# Replacements in a minibinder against a Rhodobacterales polyketide cyclase / dehydrase and lipid transport protein

Target sequence: MEFSTKEDIEAPIAFVWQQVTDFAAFERQALRRGADVSRRDTLTRPGVGSGWDVKFLYRGKERKLSANITNFDPPNTYTIVASSGGIDGNSVVDLVALSRGRTRLTVNIDLTAKSLAARLMLQSLKLAKSSLNRRFVGRVQSMSEDMQERYRRQQAGA

Starting binder sequence: QKEPEEELEELIEEIEEILSPALEALAKKLAKAFAKANDDGGGSGSLAKLLLIRAAYYSSQPVIFILVFFLWIFSPPPDEEEEEEEEEEKQ

Modelled complex:
């Protein structure tokens, strides 16, 4: 089951790359919101092999996943894989400079099953794919608008 | 702007609500198939339905959590991180 969207951002590719690879901010935000995020690697910068174990208590049950970067090509693209139970997720973030001040962001998420039960589940969830896609597109659009606004504020304060 | 309550739980609940009709449809199909095979309108048929509904729900949690993780990691970094740090420093 796959989701993909593109957004054009009025900001340079280096700025957008810095924004979409700020995993330290993700780690801090997760901790503040009660998720337990642990690094599985000892790398000092993001790269292939960067990895996270995420745990979150939800409705009295611990939910957990593991994730890691499998491709990292600054400032162009990275891939994160995530696994929980019998489900794997693969997400590609891809940037293309359209001009010096304009960047195209493509985000792709692909979910695959590792078990027969998970396969049946993903097949059934295709009924909800259009609603999930609308939410996914809206989140990426909001993220893109926020990055663009952040860049404009940074330029205006010079 | 962050809500005063836990934002992560709200995102999980949103995704659960989006998936809920599909999960209910799956559970109903499985329960119907189970009832047909058993030809039992009594206790064991009802319990099997509930267990299949629970199994469908449990199988969906990994999907929900992976989706929430990706939506969350791709969210705009909240400037509230700085506000939270300020509050912690003021003690």
């Amino acid at each position: 089951m796959e989701f993909s969207t593109k957004e054009d951002i009025e900001a340079p590719i280096a700025f957008v790359w810095q924004q979409v690879t700020d995993f330290a901010a993700f780690e801090r935000q997760a901790l503040r919101r009660g998720a337990d995020v642990s690094r599985r690697d000892t790398l000092t910068r993001p790269g292939v092999g960067s990895g996270w174990d995420v745990k979150f208590l939800y409705r009295g049950k611990e939910r957990k996943l593991s994730a890691n970067i499998t491709n990292f090509d600054p400032p162009n693209t990275y891939t994160i894989v995530a696994s929980s139970g019998g489900i794997d997720g693969n997400s590609v973030v891809d940037l293309v400079a359209l001009s010096r001040g304009r960047t195209r962001l493509t985000v792709n998420i692909d979910l695959t099953a590792k078990s027969l039960a998970a396969r049946l589940m993903l097949q059934s969830l295709k009924l909800a794919k259009s609603s999930l896609n609308r939410r996914f597109v809206g989140r990426v659009q909001s993220m893109s608008e926020d990055m663009q606004e952040r860049y404009r504020r940074q330029q205006a304060g010079a | 702007q962050k809500e005063p309550e836990e934002e992560l739980e709200e995102l999980i609940e949103e995704i659960e609500e989006i998936l809920s009709p599909a999960l209910e449809a799956l559970a109903k199909k499985l329960a119907k198939a189970f009832a047909k095979a058993n030809d039992d309108g009594g206790g064991s048929g009802s319990l099997a339905k509930l267990l299949l509904i629970r199994a469908a729900y449990y199988s969906s949690q990994p999907v929900i959590f992976i989706l929430v993780f990706f939506l969350w990691i791709f969210s705009p970094p909240p400037d509230e991180e700085e506000e939270e740090e300020e509050e912690e420093e003021k003690q």

All structures and binding outcomes described here are computed predictions; none comes from a measurement.

## I12V

Against the starting design, which serves as the first template, the I12V variant ties on predicted affinity. In the binder's first helix, I12 rests against F56 and Y58 on a target strand. Valine reaches the same rings, so the extra carbon of isoleucine seems to add little. The template is unchanged.

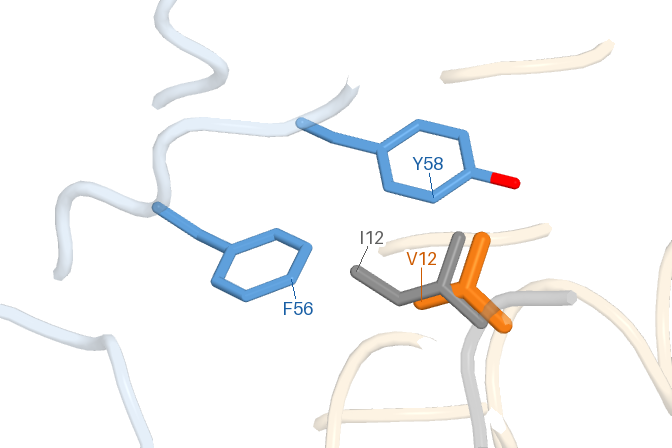
I12V beside target F56 and Y58, with the old side chain in gray, the new one in orange and target residues in blue. Throughout, dashed lines are the polar contacts of just the one model drawn; a bond that most other predictions lack is treated as absent in the text.

## V63L + L71R

The verdict on V63L + L71R is sharply reduced predicted binding, and the variant is discarded. In the binder's second helix, V63 touches target I87, L122 and L125, while L71 meets target F136 and R139. The variant has no reliable pose, leaving its contacts unknown. Arginine could be repelled by R139, or leucine could crowd its site.

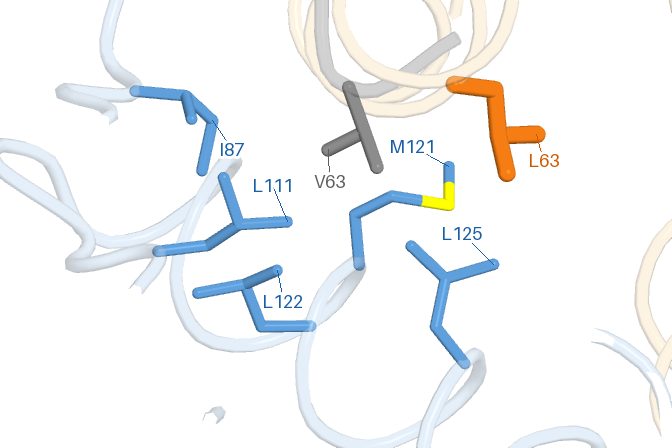
V63L with target I87, L111, M121, L122 and L125.

## F70N + F74T

With F70N + F74T, predicted binding weakens, so the template stays. Binder F70 lies against target strand residues including I80, A82 and I109, and F74, in the following loop, contacts target Y78, S91, V93 and V107. Small polar side chains would probably leave these largely nonpolar surfaces poorly covered, although the variant's pose is too uncertain to confirm this.

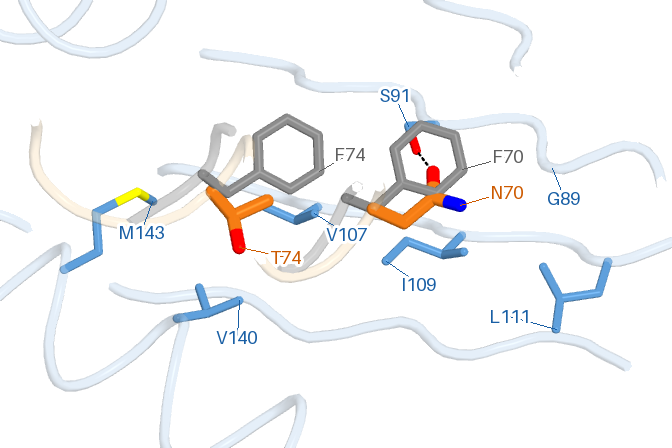
F70N + F74T among target G89, S91, V107, I109, L111, V140 and M143.

## E13D + L71M

Introduced into the binder, E13D + L71M gives a predicted affinity that is conserved. E13 leans on target Y58, whereas aspartate hydrogen-bonds to it and forms a salt bridge with target R59. Methionine retains the contacts of L71 with target F136 and R139 and adds R135. The new interactions bring no net benefit, and neither replacement is adopted.

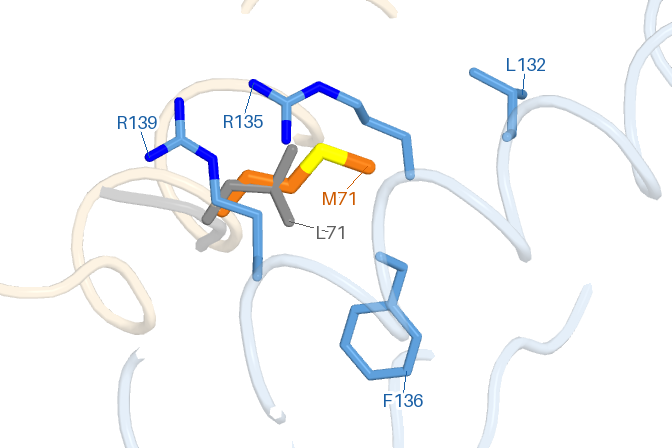
L71M with target L132, R135, F136 and R139.

## I12M

In this model, I12M appears to leave the binder better at binding the target. Isoleucine touches both F56 and Y58 of the target, while methionine touches only Y58, so the contacts do not explain the gain. A side chain without branching next to the backbone may suit the helix better than isoleucine or valine. This variant becomes the template.

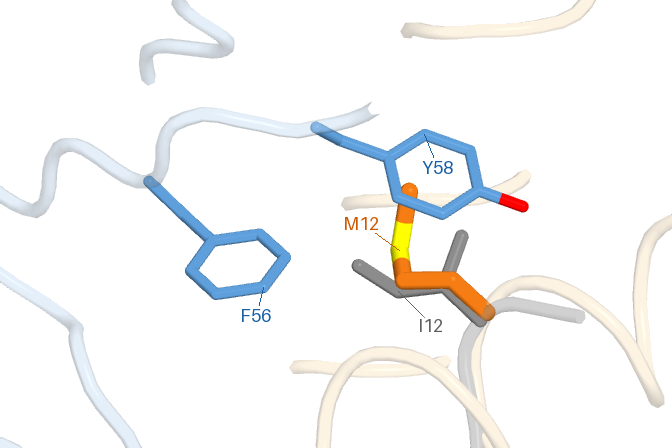
I12M beside target F56 and Y58.

## I15K + E16A

Against the template, the I15K + E16A variant loses heavily on predicted affinity and is dropped. In the first helix, I15 contacts target L132, and E16 hydrogen-bonds to target Y58 and pairs with R59. No dependable pose emerges for the variant. Lysine would put a charge against a leucine, and alanine cannot make glutamate's polar bonds; either could account for the loss.

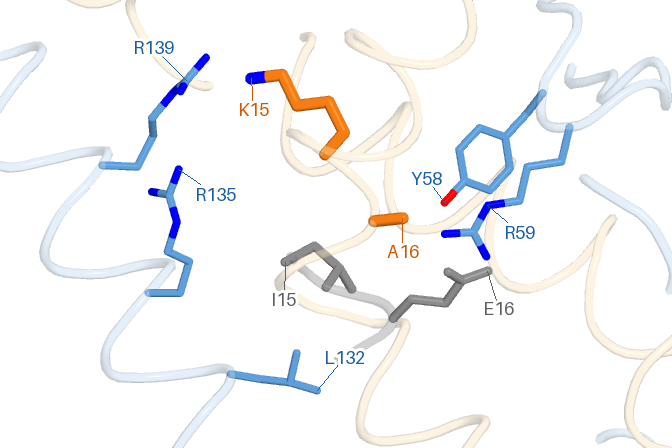
I15K + E16A, laid onto the earlier design's pose, with target Y58, R59, L132, R135 and R139.

## L8V + E14I

The verdict on L8V + E14I is reduced predicted binding. Valine preserves the contact of binder L8 with target F56. Isoleucine still touches target R135 but cannot form the salt bridge that E14 makes, and the bridge from binder D-free position E13 to target R59 also disappears. Lost charge pairing is a plausible cause, though the shorter valine may contribute. The template stands.

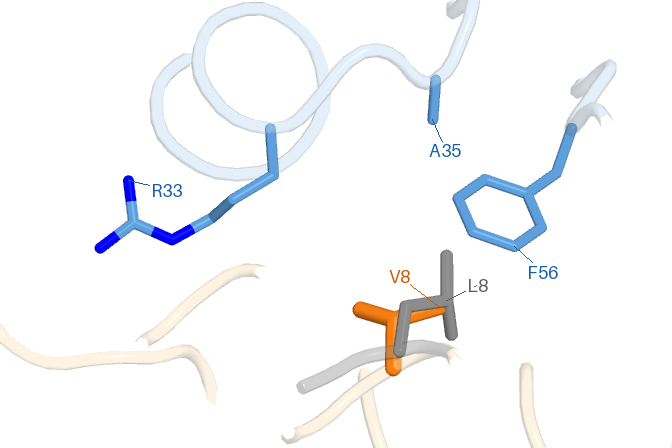
L8V with target R33, A35 and F56.

## E83I

With E83I, predicted binding holds steady. E83, in the binder's third helix, only grazes target Q29 and R32, and isoleucine makes no persistent contact. The position seems too peripheral to matter, and the replacement is not kept.

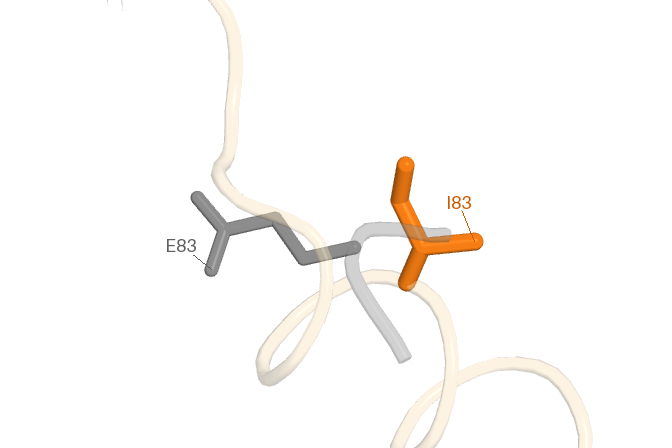
E83I, with the old binder laid onto the new pose and no target residue close enough to draw.

## E9Q + W72Y

Introduced into the binder, E9Q + W72Y gives a predicted affinity that is greatly improved. E9 lies against target Y58; glutamine instead touches F56 and hydrogen-bonds to the backbone of target L57. W72, in the second helix, contacts target A30 and R33. Tyrosine rests on target R139, hydrogen-bonds to R135 and makes backbone hydrogen bonds with Q29 and R33.

Both new side chains carry uncharged polar groups suited to such partners, which may underlie the gain, but their contributions cannot be separated. Both join M12 in the new template.

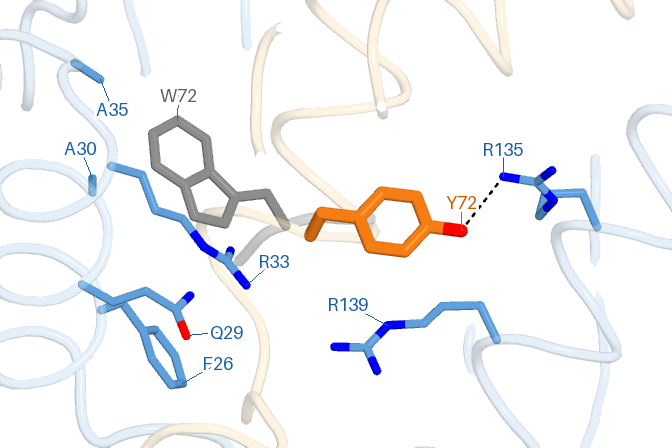
W72Y with target F26, Q29, A30, R33, A35, R135 and R139.

## L11E + A56I

In this model, L11E + A56I appears to leave the binder worse at binding the target. Binder L11 has no lasting contact, while glutamate forms a salt bridge with target R135. Binder A56 sits against target helix residues A117 and L120; isoleucine exchanges L120 for M121, and nearby binder L52 loses target L116 and A117. The added bulk may push the helices apart, outweighing any benefit from the bridge. Neither replacement is retained.

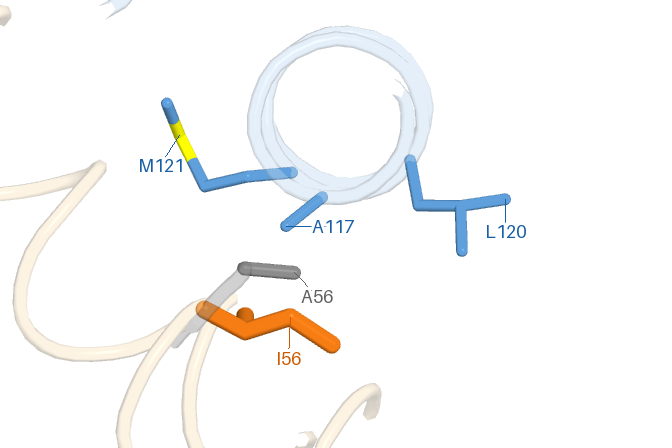
A56I with target A117, L120 and M121.

## P76I

Against the template, the P76I variant loses by a wide margin on predicted affinity. In the binder's loop, P76 nestles among target V20, F26 and M143 and makes a backbone hydrogen bond with R139. Isoleucine shifts toward target A25 and Q29, keeping only F26 of those partners. Proline's rigid ring probably holds the loop in a shape that fits this site, and it stays in the template.

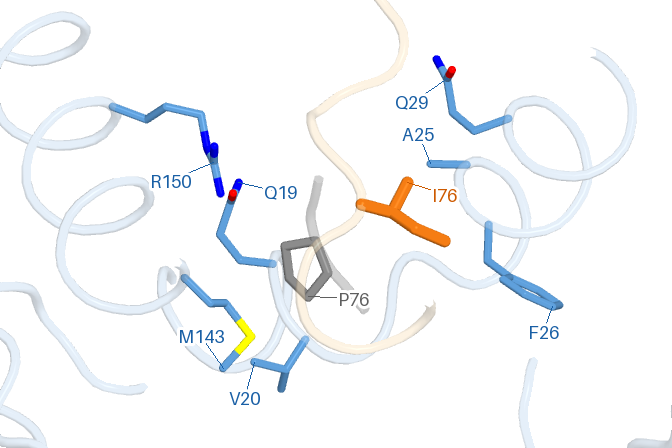
P76I with target V20, A25, F26, Q29 and M143.

## F74Y

The verdict on F74Y is unchanged predicted binding. In the current template, binder F74 contacts target F23, F26, W52 and I80. Tyrosine lies instead against target Y78, V93 and V107 and hydrogen-bonds to S91, as binder Y72 loses its bonds to target R33 and R135. The cavity seems to accept an aromatic ring in either placement. Phenylalanine is retained.

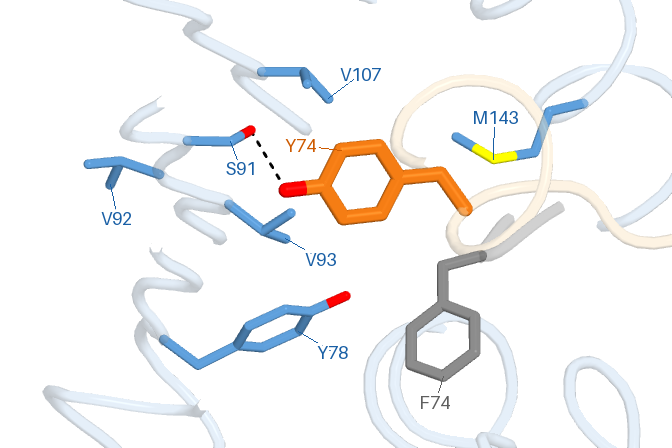
F74Y, with the old binder laid onto the new pose, near target Y78, S91, V93 and V107.

## P4F + M12L

With P4F + M12L, predicted binding weakens markedly, and the variant is set aside. At the start of the first helix, P4 contacts target R32 and R33, whereas phenylalanine keeps only R33. Leucine matches the contacts of M12 with target F56 and Y58. The bulky ring may fit poorly at the helix tip, but this pair alone cannot establish that.

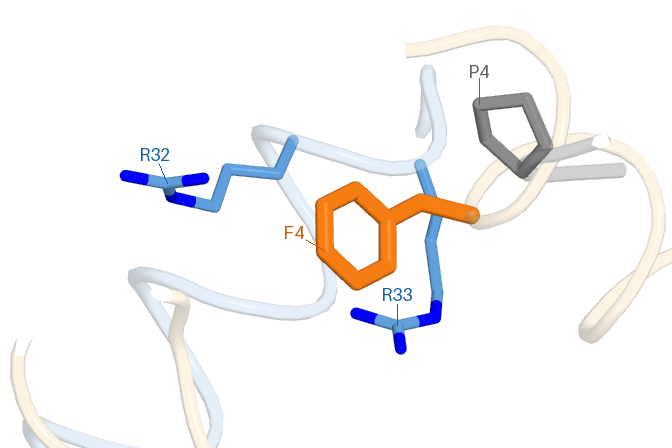
P4F, with the old binder laid onto the new pose, beside target R32 and R33.

## P4L + P62A

Introduced into the binder, P4L + P62A gives a predicted affinity that is compromised. Leucine keeps the contacts of P4 with target R32 and R33. In the second helix, P62 fits against target S84, G85 and I87, and alanine loses G85. With contacts so similar, the cost may come from giving up proline's backbone constraint at either site. Both prolines remain in the template.

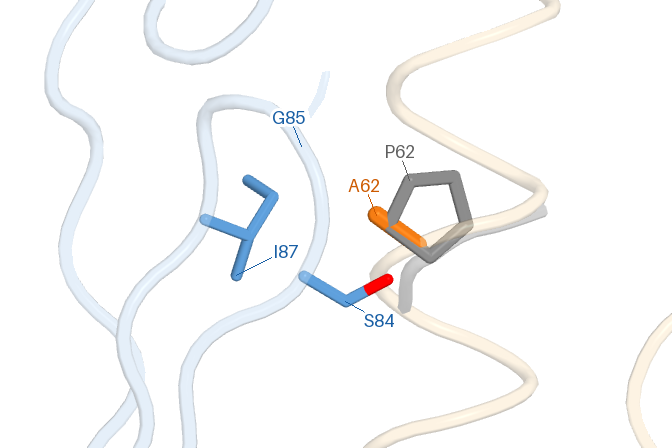
P62A with target S84, G85 and I87.

## P78L

In this model, P78L appears to leave the binder no better or worse at binding the target. P78, in the third helix, only brushes target D146 and R150. Leucine extends to target R139, S142, M143 and D146, but binder P76 loses M143, so the changes may cancel. The template is unchanged.

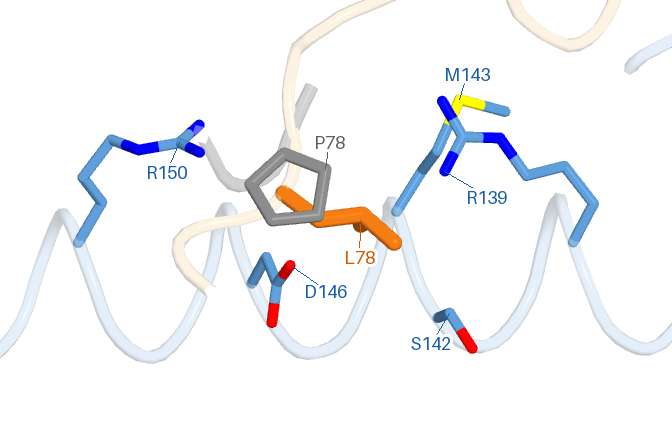
P78L with target R139, S142, M143, D146 and R150.

## P21V + E83L

Against the template, the P21V + E83L variant ties on predicted affinity and is not adopted. Valine keeps the contact of binder P21 with target helix residue L127 and adds A128, apparently to little effect. Binder position 83 makes no stable contact as either glutamate or leucine.

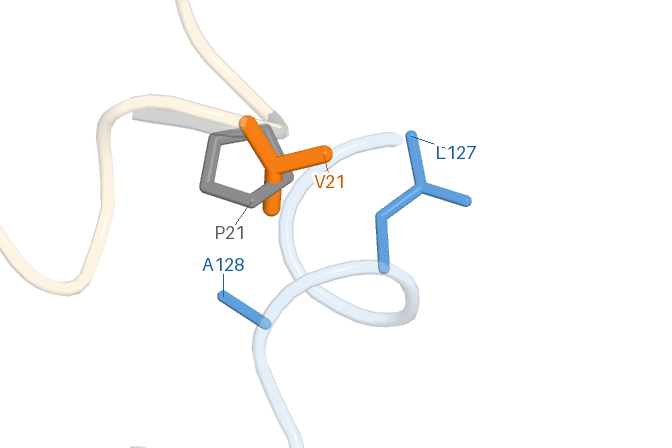
P21V with target L127 and A128.

## M12L

The verdict on M12L is unchanged predicted binding, and methionine stays. Both side chains lie against target F56 and Y58, and neither branches next to the backbone, consistent with the earlier reading of this position. Since leucine is tolerated alone, the large loss with P4F + M12L probably stems from P4F or from the combination.

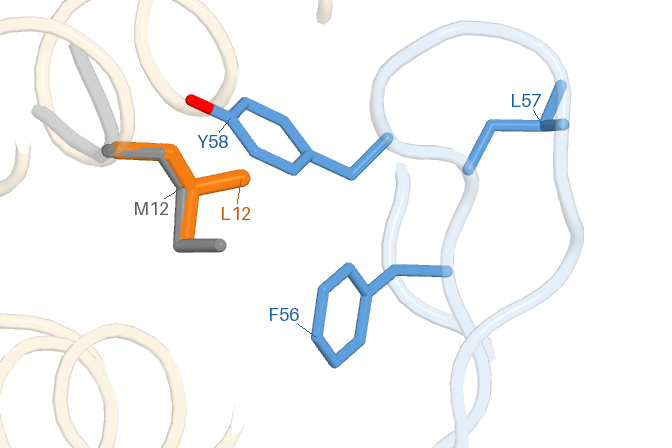
M12L with target F56, L57 and Y58.

## L8G + M12R

With L8G + M12R, predicted binding weakens severely, so the template is kept. Binder L8 contacts target R33 and F56, and glycine holds neither. Arginine still reaches target F56 and Y58, but binder Q9 loses its hydrogen bond to the L57 backbone. Glycine removes nonpolar surface and tends to loosen helices, making it a likely cause, although arginine's charge may also play a part.

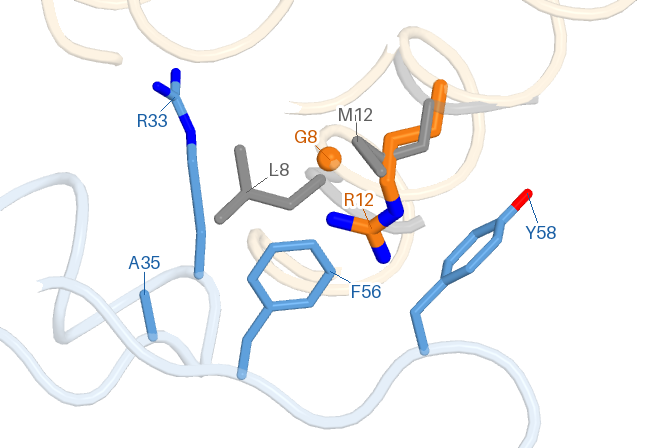
L8G + M12R with target R33, A35, F56 and Y58.

## Final design

The best design carries E9Q + I12M + W72Y. Its predicted binding is far stronger than that of the starting design, and its interface is modelled with confidence.

Final binder sequence: QKEPEEELQELMEEIEEILSPALEALAKKLAKAFAKANDDGGGSGSLAKLLLIRAAYYSSQPVIFILVFFLYIFSPPPDEEEEEEEEEEKQ

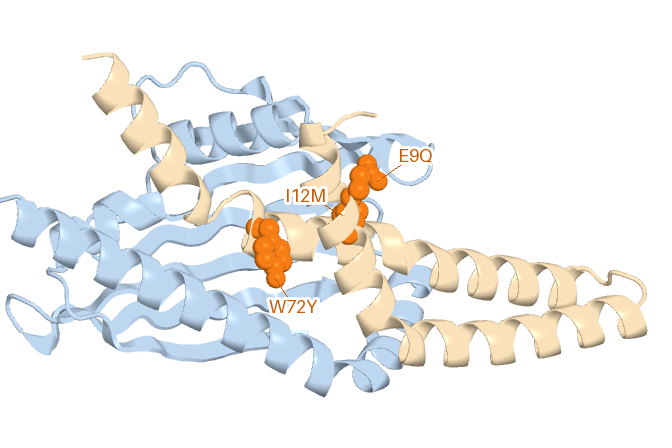
The whole final complex, with the target in pale blue, the binder in pale orange and side chains that differ from the start as orange spheres.

## What the target wants from a binder

Along the target strand bearing F56 and Y58, the predictions favor leucine at binder position 8 and methionine or leucine at 12. They favor glutamine at 9 together with tyrosine at 72, both supplying hydrogen bonds. Binder E7, E14 and E16 complement target R33, R135 and R59.

The modelled core is nonpolar: binder V63, F65, I66, L67, F69, F70 and L71 line the target's cavity, with phenylalanine or tyrosine at 74. Proline at 76 has the clearest individual support, while positions 21, 78 and 83 appear tolerant of the nonpolar replacements tried.

On evidence from paired replacements, the predictions disfavor positive charge at binder positions 15 and 71, small polar residues at 70 and 74, glycine at 8, extra bulk at 56, and removal of the glutamates at 14 and 16 or the prolines at 4 and 62. Additional contacts alone do not reliably improve predicted affinity.